Designing a minibinder for a Pseudomonas DUF1090 domain-containing protein

The target is a DUF1090 domain-containing protein from Pseudomonas.

Target sequence: MRVFAACLPSVLLIQPMTASAAEARSTVPDDVSSYVIKRNNCDSLRGDIPEQDPADPDNIHRLASEANKYCKGTDQQLKQLKEKYAENESVLKRLSGYEEHIEADMSQ

Starting binder sequence: SLSPEEIREKIERLRSDQEYVRALKEEIPEEVAAYRAEVEEILAENPEASEEERAEVREEEERHLEIHAENYEMLSDSLQMHSERIARLEASL

Predicted starting complex, target first:
Amino acid sequence: MRVFAACLPSVLLIQPMTASAAEARSTVPDDVSSYVIKRNNCDSLRGDIPEQDPADPDNIHRLASEANKYCKGTDQQLKQLKEKYAENESVLKRLSGYEEHIEADMSQ
Amino acid sequence: SLSPEEIREKIERLRSDQEYVRALKEEIPEEVAAYRAEVEEILAENPEASEEERAEVREEEERHLEIHAENYEMLSDSLQMHSERIARLEASL
């Protein structure tokens, strides 16, 4: 679009419209942002579990259930995002801090 | 199992995290408004675009707006979750 504004002969007026809308978005794709929000809530809540009294399994179960609101599905989501954005180093760097395969640990 | 000092430190971290979450949530309406304005500008700058091309732009706009709305709701849930955790920790002191 910026180049097109400088070159307005009639033939350039037919150019595709979609690129500038994409440029108005944040620095990460929207689906990555959604994952980051969900996974950060998951990590915050699941990090509380080891701090609980092991003799109080009902409280541990309650907390795991709360965490799973956010943790459920995030292992596959992370895998799919890394595959989708395999050639986007900025996205991969953003995702690289997340531990893989955390949902199995939640069941223990 | 946490000491009172550990509980106070955790409350501080939760409050700091909550402020970050609040800032993210508060940015979304402005981001949405800016994105909608950009889409309108693109459509206005391309009056020769076909109805099909315009519909494609509007459909893509709707997909992005839906994601922003979902993120806004998730951030709202996160703020509530942080408040509840802080309240439980404060009650334990």

All structures and binding effects here are computed predictions, not experimental findings.

Suppose someone puts K10R/L14D/M81K into the starting binder, where K10 forms salt bridges with target D48 and E51, L14 grazes target S44, and M81 rests on target N41 and L45. Would that be an upgrade? No, it is a large predicted downgrade, with no reliable placement on the target. Charging two hydrophobic positions may be costly, though the changes cannot be separated.

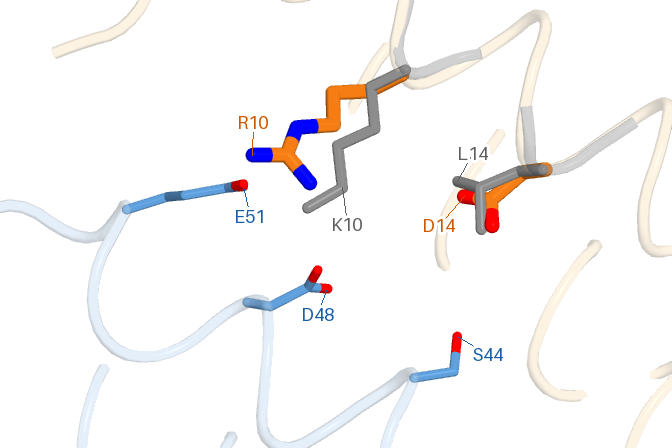
Binder changes K10R/L14D near target S44, D48 and E51, with old side chains gray, new ones orange and target residues blue. Dashes in these pictures mark polar contacts in a single prediction; some don't hold up in repeat predictions, and the text doesn't count them.

Binder S78 hydrogen-bonds to target N41. What does S78G do to complex formation? It is predicted to favor it, and this variant becomes the running best. Glycine only brushes N41, but the binder shifts: its M74 backbone now hydrogen-bonds to N41, and its M74 and D77 reach target Y70. Binder K10 loses target D48, and binder R85 loses target S44 and L45. Removing the side chain may let the helix settle more comfortably.

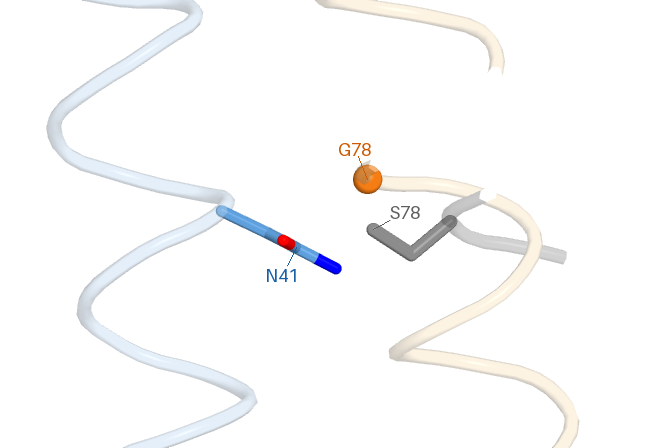
Binder change S78G beside target N41.

Does A34Q/E38R/R85E raise, lower or preserve binding? Binder A34 and E38 have no lasting target contact, while R85 pairs with target D48 and E51. Predicted binding falls sharply, and no convincing complex emerges. The likeliest cause is glutamate at 85 facing acidic partners that would repel it.

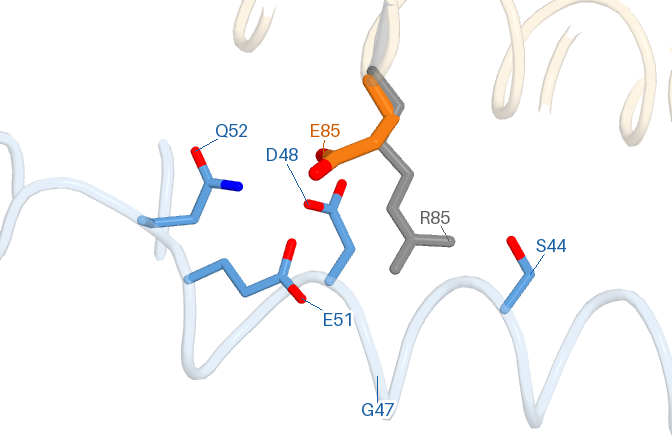
Binder change R85E near target S44, D48 and E51.

Binder M74 lies against target I37, K38 and Y70, M81 against target N41, L45 and Y70, and R88 pairs with target D48 while sitting near target R62. Is binding preserved in M74F/M81I/R88Q? No, predicted binding is greatly reduced, and the binder's position becomes uncertain. Replacing both flexible methionines while removing a charge may be too much at once.

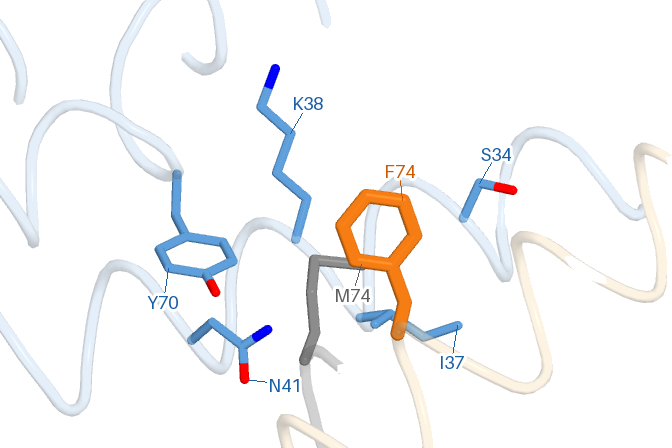
Binder change M74F among target I37, K38, N41 and Y70.

Binder D17, in the first helix, makes no consistent contact with the target. Does D17E render the binder less effective? No, it is predicted to be about equally effective, and the running best stands. The pose moves, but glutamate keeps the charge and also finds no partner.

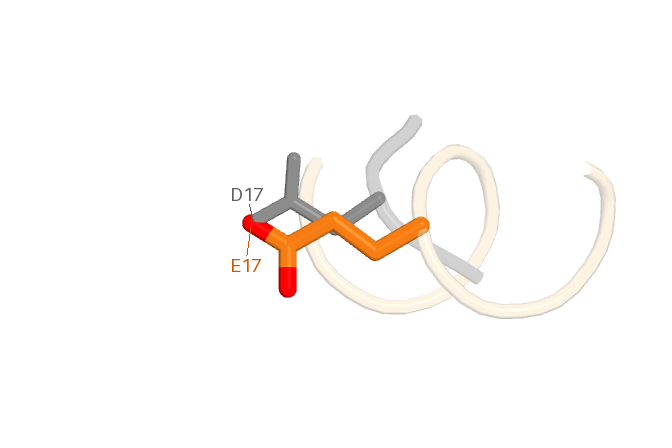
Binder change D17E, with no target residue near enough to draw.

Suppose H82Y replaces a binder histidine that just skims target S44. Is that an upgrade? No, the prediction is more of a wash, and it is not kept. Tyrosine hydrogen-bonds to S44, but the shifting binder gives up the contacts that came with G78 and recovers those lost then. The trade appears to be even.

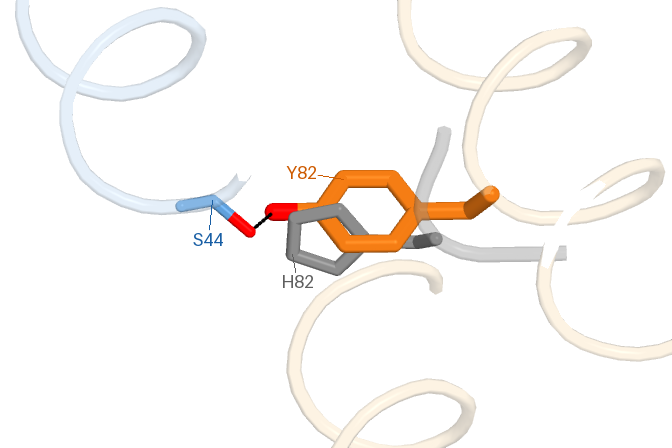
Binder change H82Y beside target S44.

How does R88H affect complex formation, given that the binder's arginine pairs with target D48 but lies near the like-charged target R62? The complex is predicted to be disfavored. Histidine only grazes target Q52, and in the altered pose binder R85 gains target S44 but loses E51, while binder M74 leaves target Y70. Arginine's reach and charge seem worth the nearby repulsion.

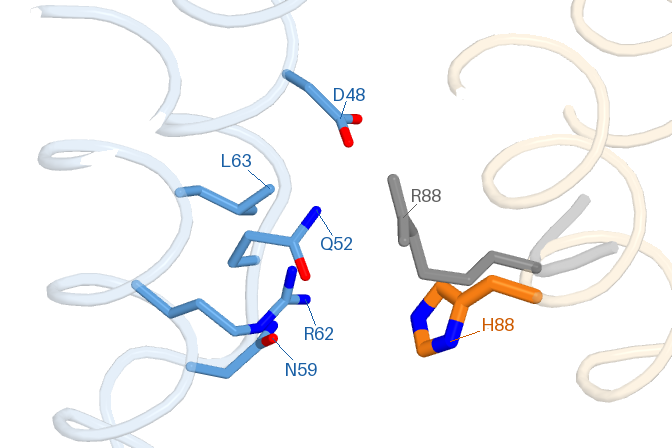
Binder change R88H near target D48, Q52 and R62.

Binder I42, in the first helix, leans on target M17. Does I42Y raise, lower or preserve binding? It roughly preserves predicted binding, leaving the running best in place. The pose adjusts and tyrosine holds no stable contact, so the M17 contact looks dispensable.

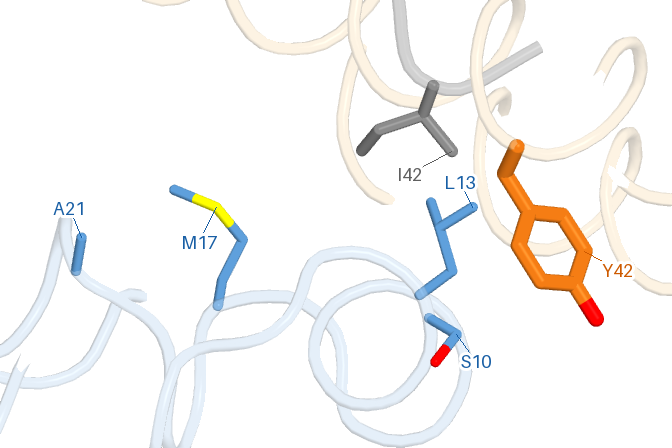
Binder change I42Y near target L13, M17 and A21.

Is binding preserved with M81V alone, at the binder position nestled against target N41, L45 and Y70? No, the modelled binding is drastically reduced, with no dependable pose. Valine is hydrophobic too, but is probably too short to fill this space.

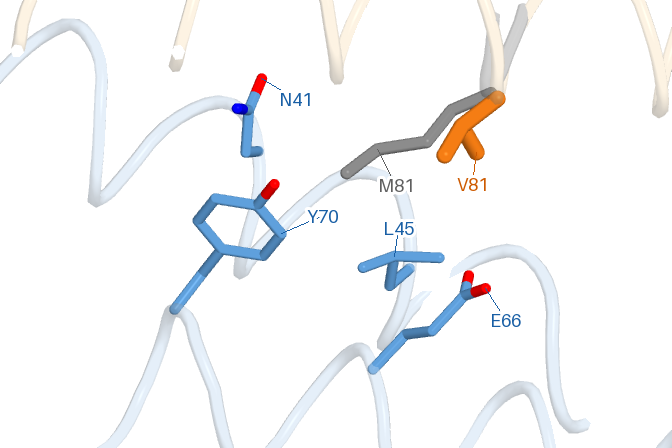
Binder change M81V facing target N41, L45, E66 and Y70.

Binder L43 has no regular partner, H64 hydrogen-bonds to target D30, and R88 pairs with target D48. Does L43Y/H64L/R88H make the binder less effective? Yes, it is predicted to be less effective. Y43 meets target M17, L64 trades its hydrogen bond for packing on target R25, and H88 merely skims target D56 and N59. Since R88H is a setback alone, it could account for this result.

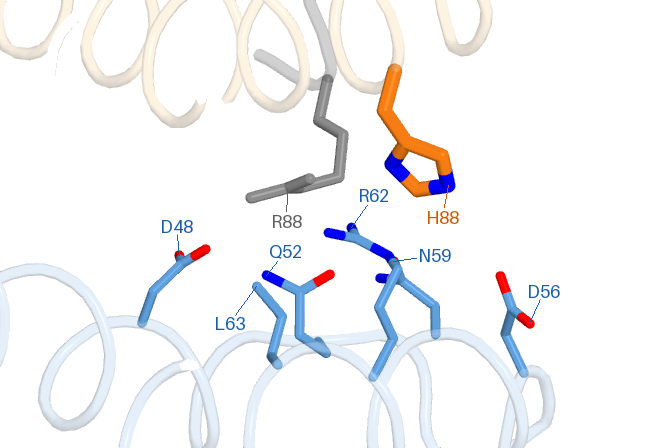
Binder change R88H near target D48, D56, N59 and R62.

Suppose the binder takes A49W/M81N/R85N. Its loop residue A49 is free of the target, M81 sits on target N41, L45 and Y70, and R85 pairs with target D48 and E51. Would that be an upgrade? No, it is a steep predicted downgrade, without a credible complex. Short, polar asparagines probably supply neither the packing at 81 nor the reach at 85.

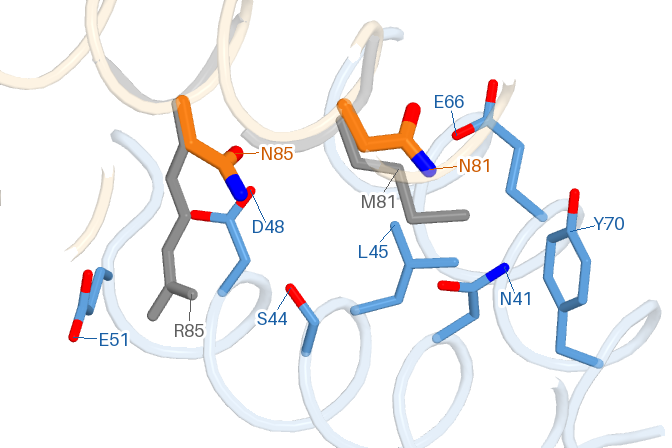
Binder changes M81N/R85N near target N41, L45, D48, E51 and Y70.

What happens to complex formation with E41R/M81I/R85H? Binder E41 has no steady partner, while M81 again starts on target N41, L45 and Y70, and R85 on target D48 and E51. The complex is predicted to be favored, and all these changes enter the running best. R41 remains unengaged, I81 keeps methionine's partners, and H85 lies against D48 and hydrogen-bonds to E51, although binder M74 slips off Y70. Isoleucine's extra carbon may supply bulk that valine lacks. No change can take sole credit, and the earlier failure involving M81I evidently depends on its companions.

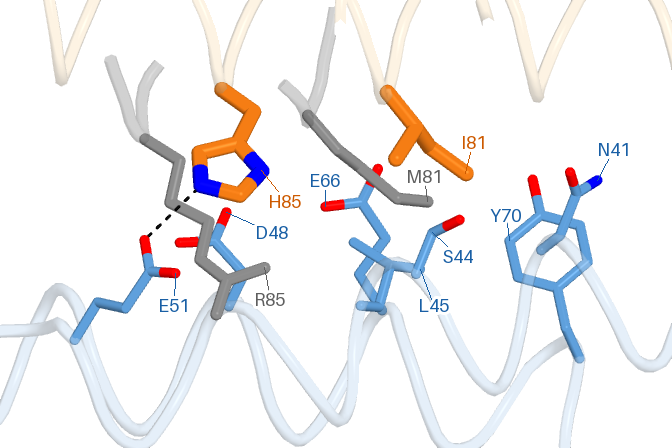
Binder changes M81I/R85H near target N41, L45, D48, E51 and Y70.

Binder D17 and Y20 make no lasting target contact, while D77 rests on target Y70 and hydrogen-bonds to it. Does D17V/Y20R/D77T raise, lower or preserve binding? It lowers predicted binding severely, and no trustworthy pose remains. Threonine may fail to reach Y70, or the other changes may disturb the binder's own fold.

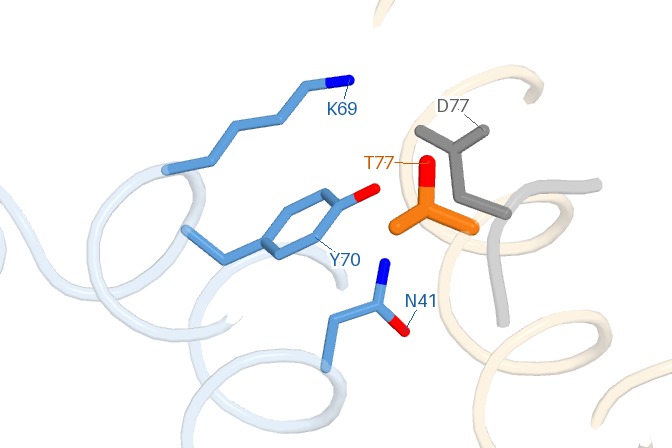
Binder change D77T near target N41, K69 and Y70.

Is binding preserved in S16W/G78N/E84D? Binder S16 is unengaged, G78 brushes target N41, and E84 sits near the similarly charged target E66. No, predicted binding is reduced. The pose shifts, W16 and D84 have no partners, and N78 hydrogen-bonds to N41. Serine also makes that bond and fares worse than glycine, so room may matter more here than hydrogen bonding, though N78 is not tested alone.

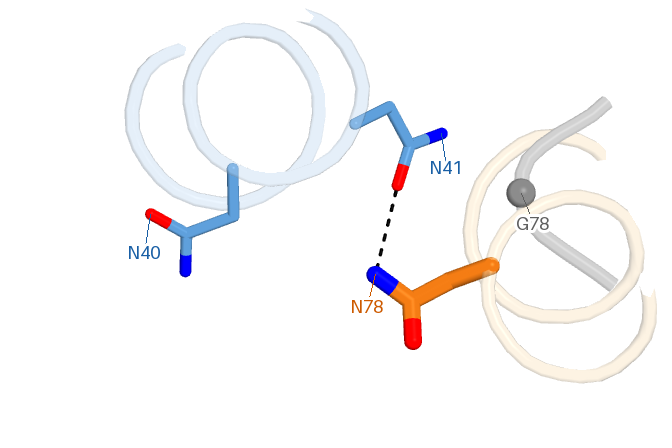
Binder change G78N beside target N40 and N41.

Binder M74 now lies on target I37 and K38, E84 is near target E66, and R88 pairs with target D48. Does M74F/E84Y/R88Q leave the binder less effective? Yes, according to the prediction. F74 leaves I37 for target K69 and Y70 while keeping K38, Y84 meets target P50 and L63, and Q88 touches P50 with no salt bridge. Binder E73 and D77 gain pairings with K69, but binder K10 and H85 both lose target E51. Loosening the hold on the acidic patch may outweigh the gains.

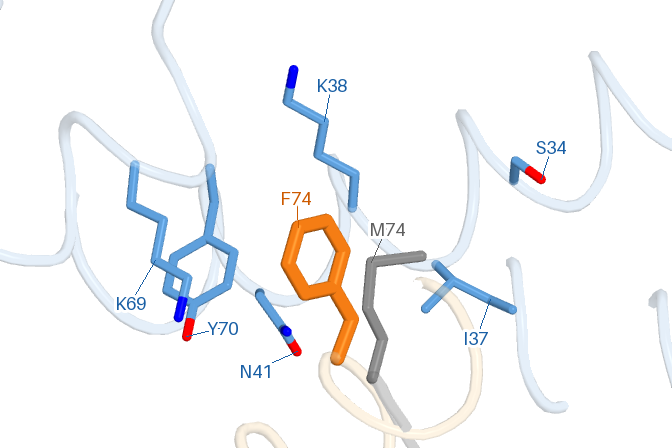
Binder change M74F among target I37, K38, K69 and Y70.

Suppose someone tries Y20R/I81Y/H85R, where binder Y20 has no regular partner, I81 sits on target N41, L45 and Y70, and H85 engages target D48 and E51. Is that an upgrade? No, it is a major predicted downgrade, with no well-defined complex. Arginine at 85 is tolerated in earlier designs, so suspicion falls on a bulky tyrosine at 81, or on Y20R, now part of another failed variant.

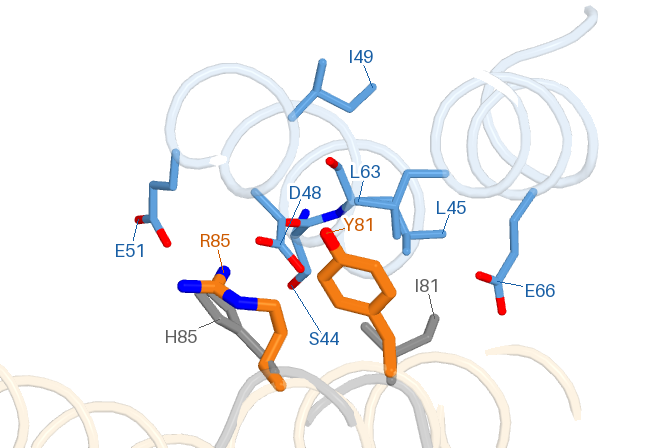
Binder changes I81Y/H85R near target L45, D48, E51 and E66.

Binder N71 hydrogen-bonds to target S34 and touches I37, E84 is near target E66, and L89 grazes target E51. How does N71H/E84R/L89F affect complex formation? It is predicted to leave it essentially unaffected, so the running best stays. H71 keeps asparagine's contacts and adds target S33, R84 forms a salt bridge with E66, and F89 has no partner. Among other shifts, binder H85 loses its bond to E51, which may offset the gains.

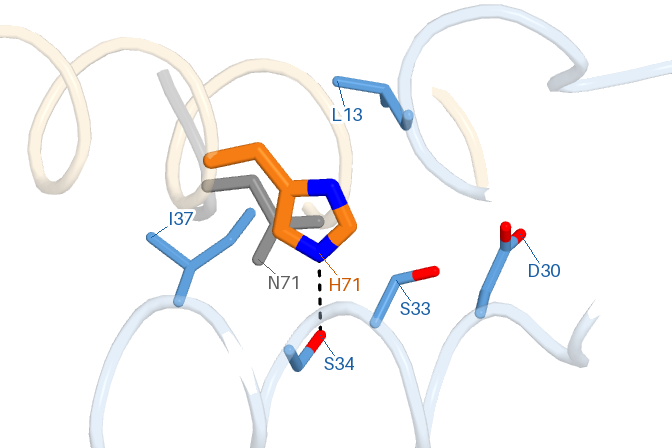
Binder change N71H near target S33, S34 and I37.

Does K10R/N71V/H85A raise, lower or preserve binding? Binder K10 pairs with target E51, N71 hydrogen-bonds to target S34, and H85 engages target D48 and E51. Predicted binding drops steeply, leaving no reliable pose. Valine and alanine side chains cannot hydrogen-bond, a plausible cause, although K10R also appears in an earlier failure.

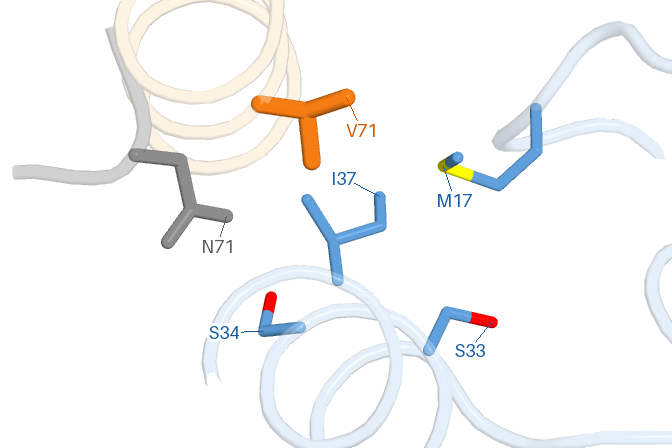
Binder change N71V near target S33, S34 and I37.

Binder V21, in the first helix, and E53 and E59, in the second, all lack steady target contacts. Is binding preserved in V21L/E53Q/E59A? Predicted binding is preserved and improved, making this the running best. L21 reaches target I37, while Q53 and A59 stay unengaged. As the pose shifts, binder L24 joins in on I37, K10 hydrogen-bonds to the backbone of target G47, and M74 regains target Y70, while I67 leaves target D30. The larger hydrophobic cluster is a likely reason, but removing negative charges could also help.

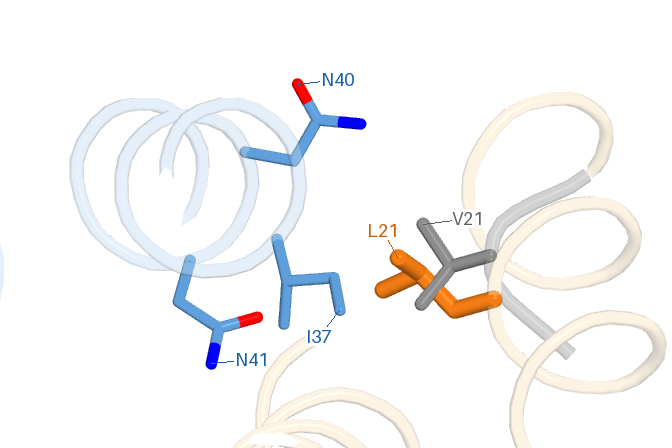
Binder change V21L near target I37, N40 and N41.

That variant is the overall best. It carries V21L/E41R/E53Q/E59A/S78G/M81I/R85H and is predicted to bind far better than the start, with a confidently modelled interface.

Final binder sequence: SLSPEEIREKIERLRSDQEYLRALKEEIPEEVAAYRAEVERILAENPEASEEQRAEVRAEEERHLEIHAENYEMLSDGLQIHSEHIARLEASL

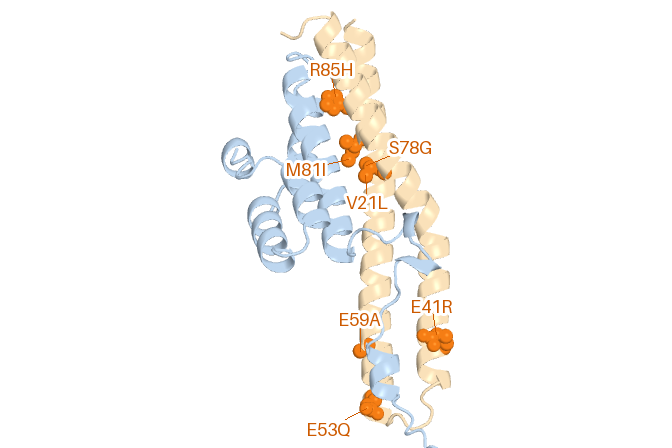
The final complex, with the target pale blue, the binder pale orange and side chains that differ from the start shown as orange spheres.

For this target, the predictions favor hydrophobic packing flanked by polar contacts. Binder L21, L24, M74 and L75 gather around target I37. Binder position 81 covers target N41, L45 and Y70 and suits methionine or, in the right company, isoleucine. Between these patches, glycine is preferred at binder position 78.

At one end, the favored designs meet target D48 and E51 with lysine at binder position 10, histidine or arginine at 85, and arginine at 88. Elsewhere they keep binder H64 for target D30, a hydrogen-bonding side chain at 71 for target S34, and D77 for target K69 and Y70.

The clearest things to avoid are valine at binder position 81 and histidine at 88, each predicted to weaken binding on its own. Combined changes also caution against polar or bulky residues at 81, acidic or short ones at 85, and arginine at 10 or 20. An added hydrogen bond or salt bridge is no guarantee of better predicted binding, because the binder can shift and give up contacts elsewhere.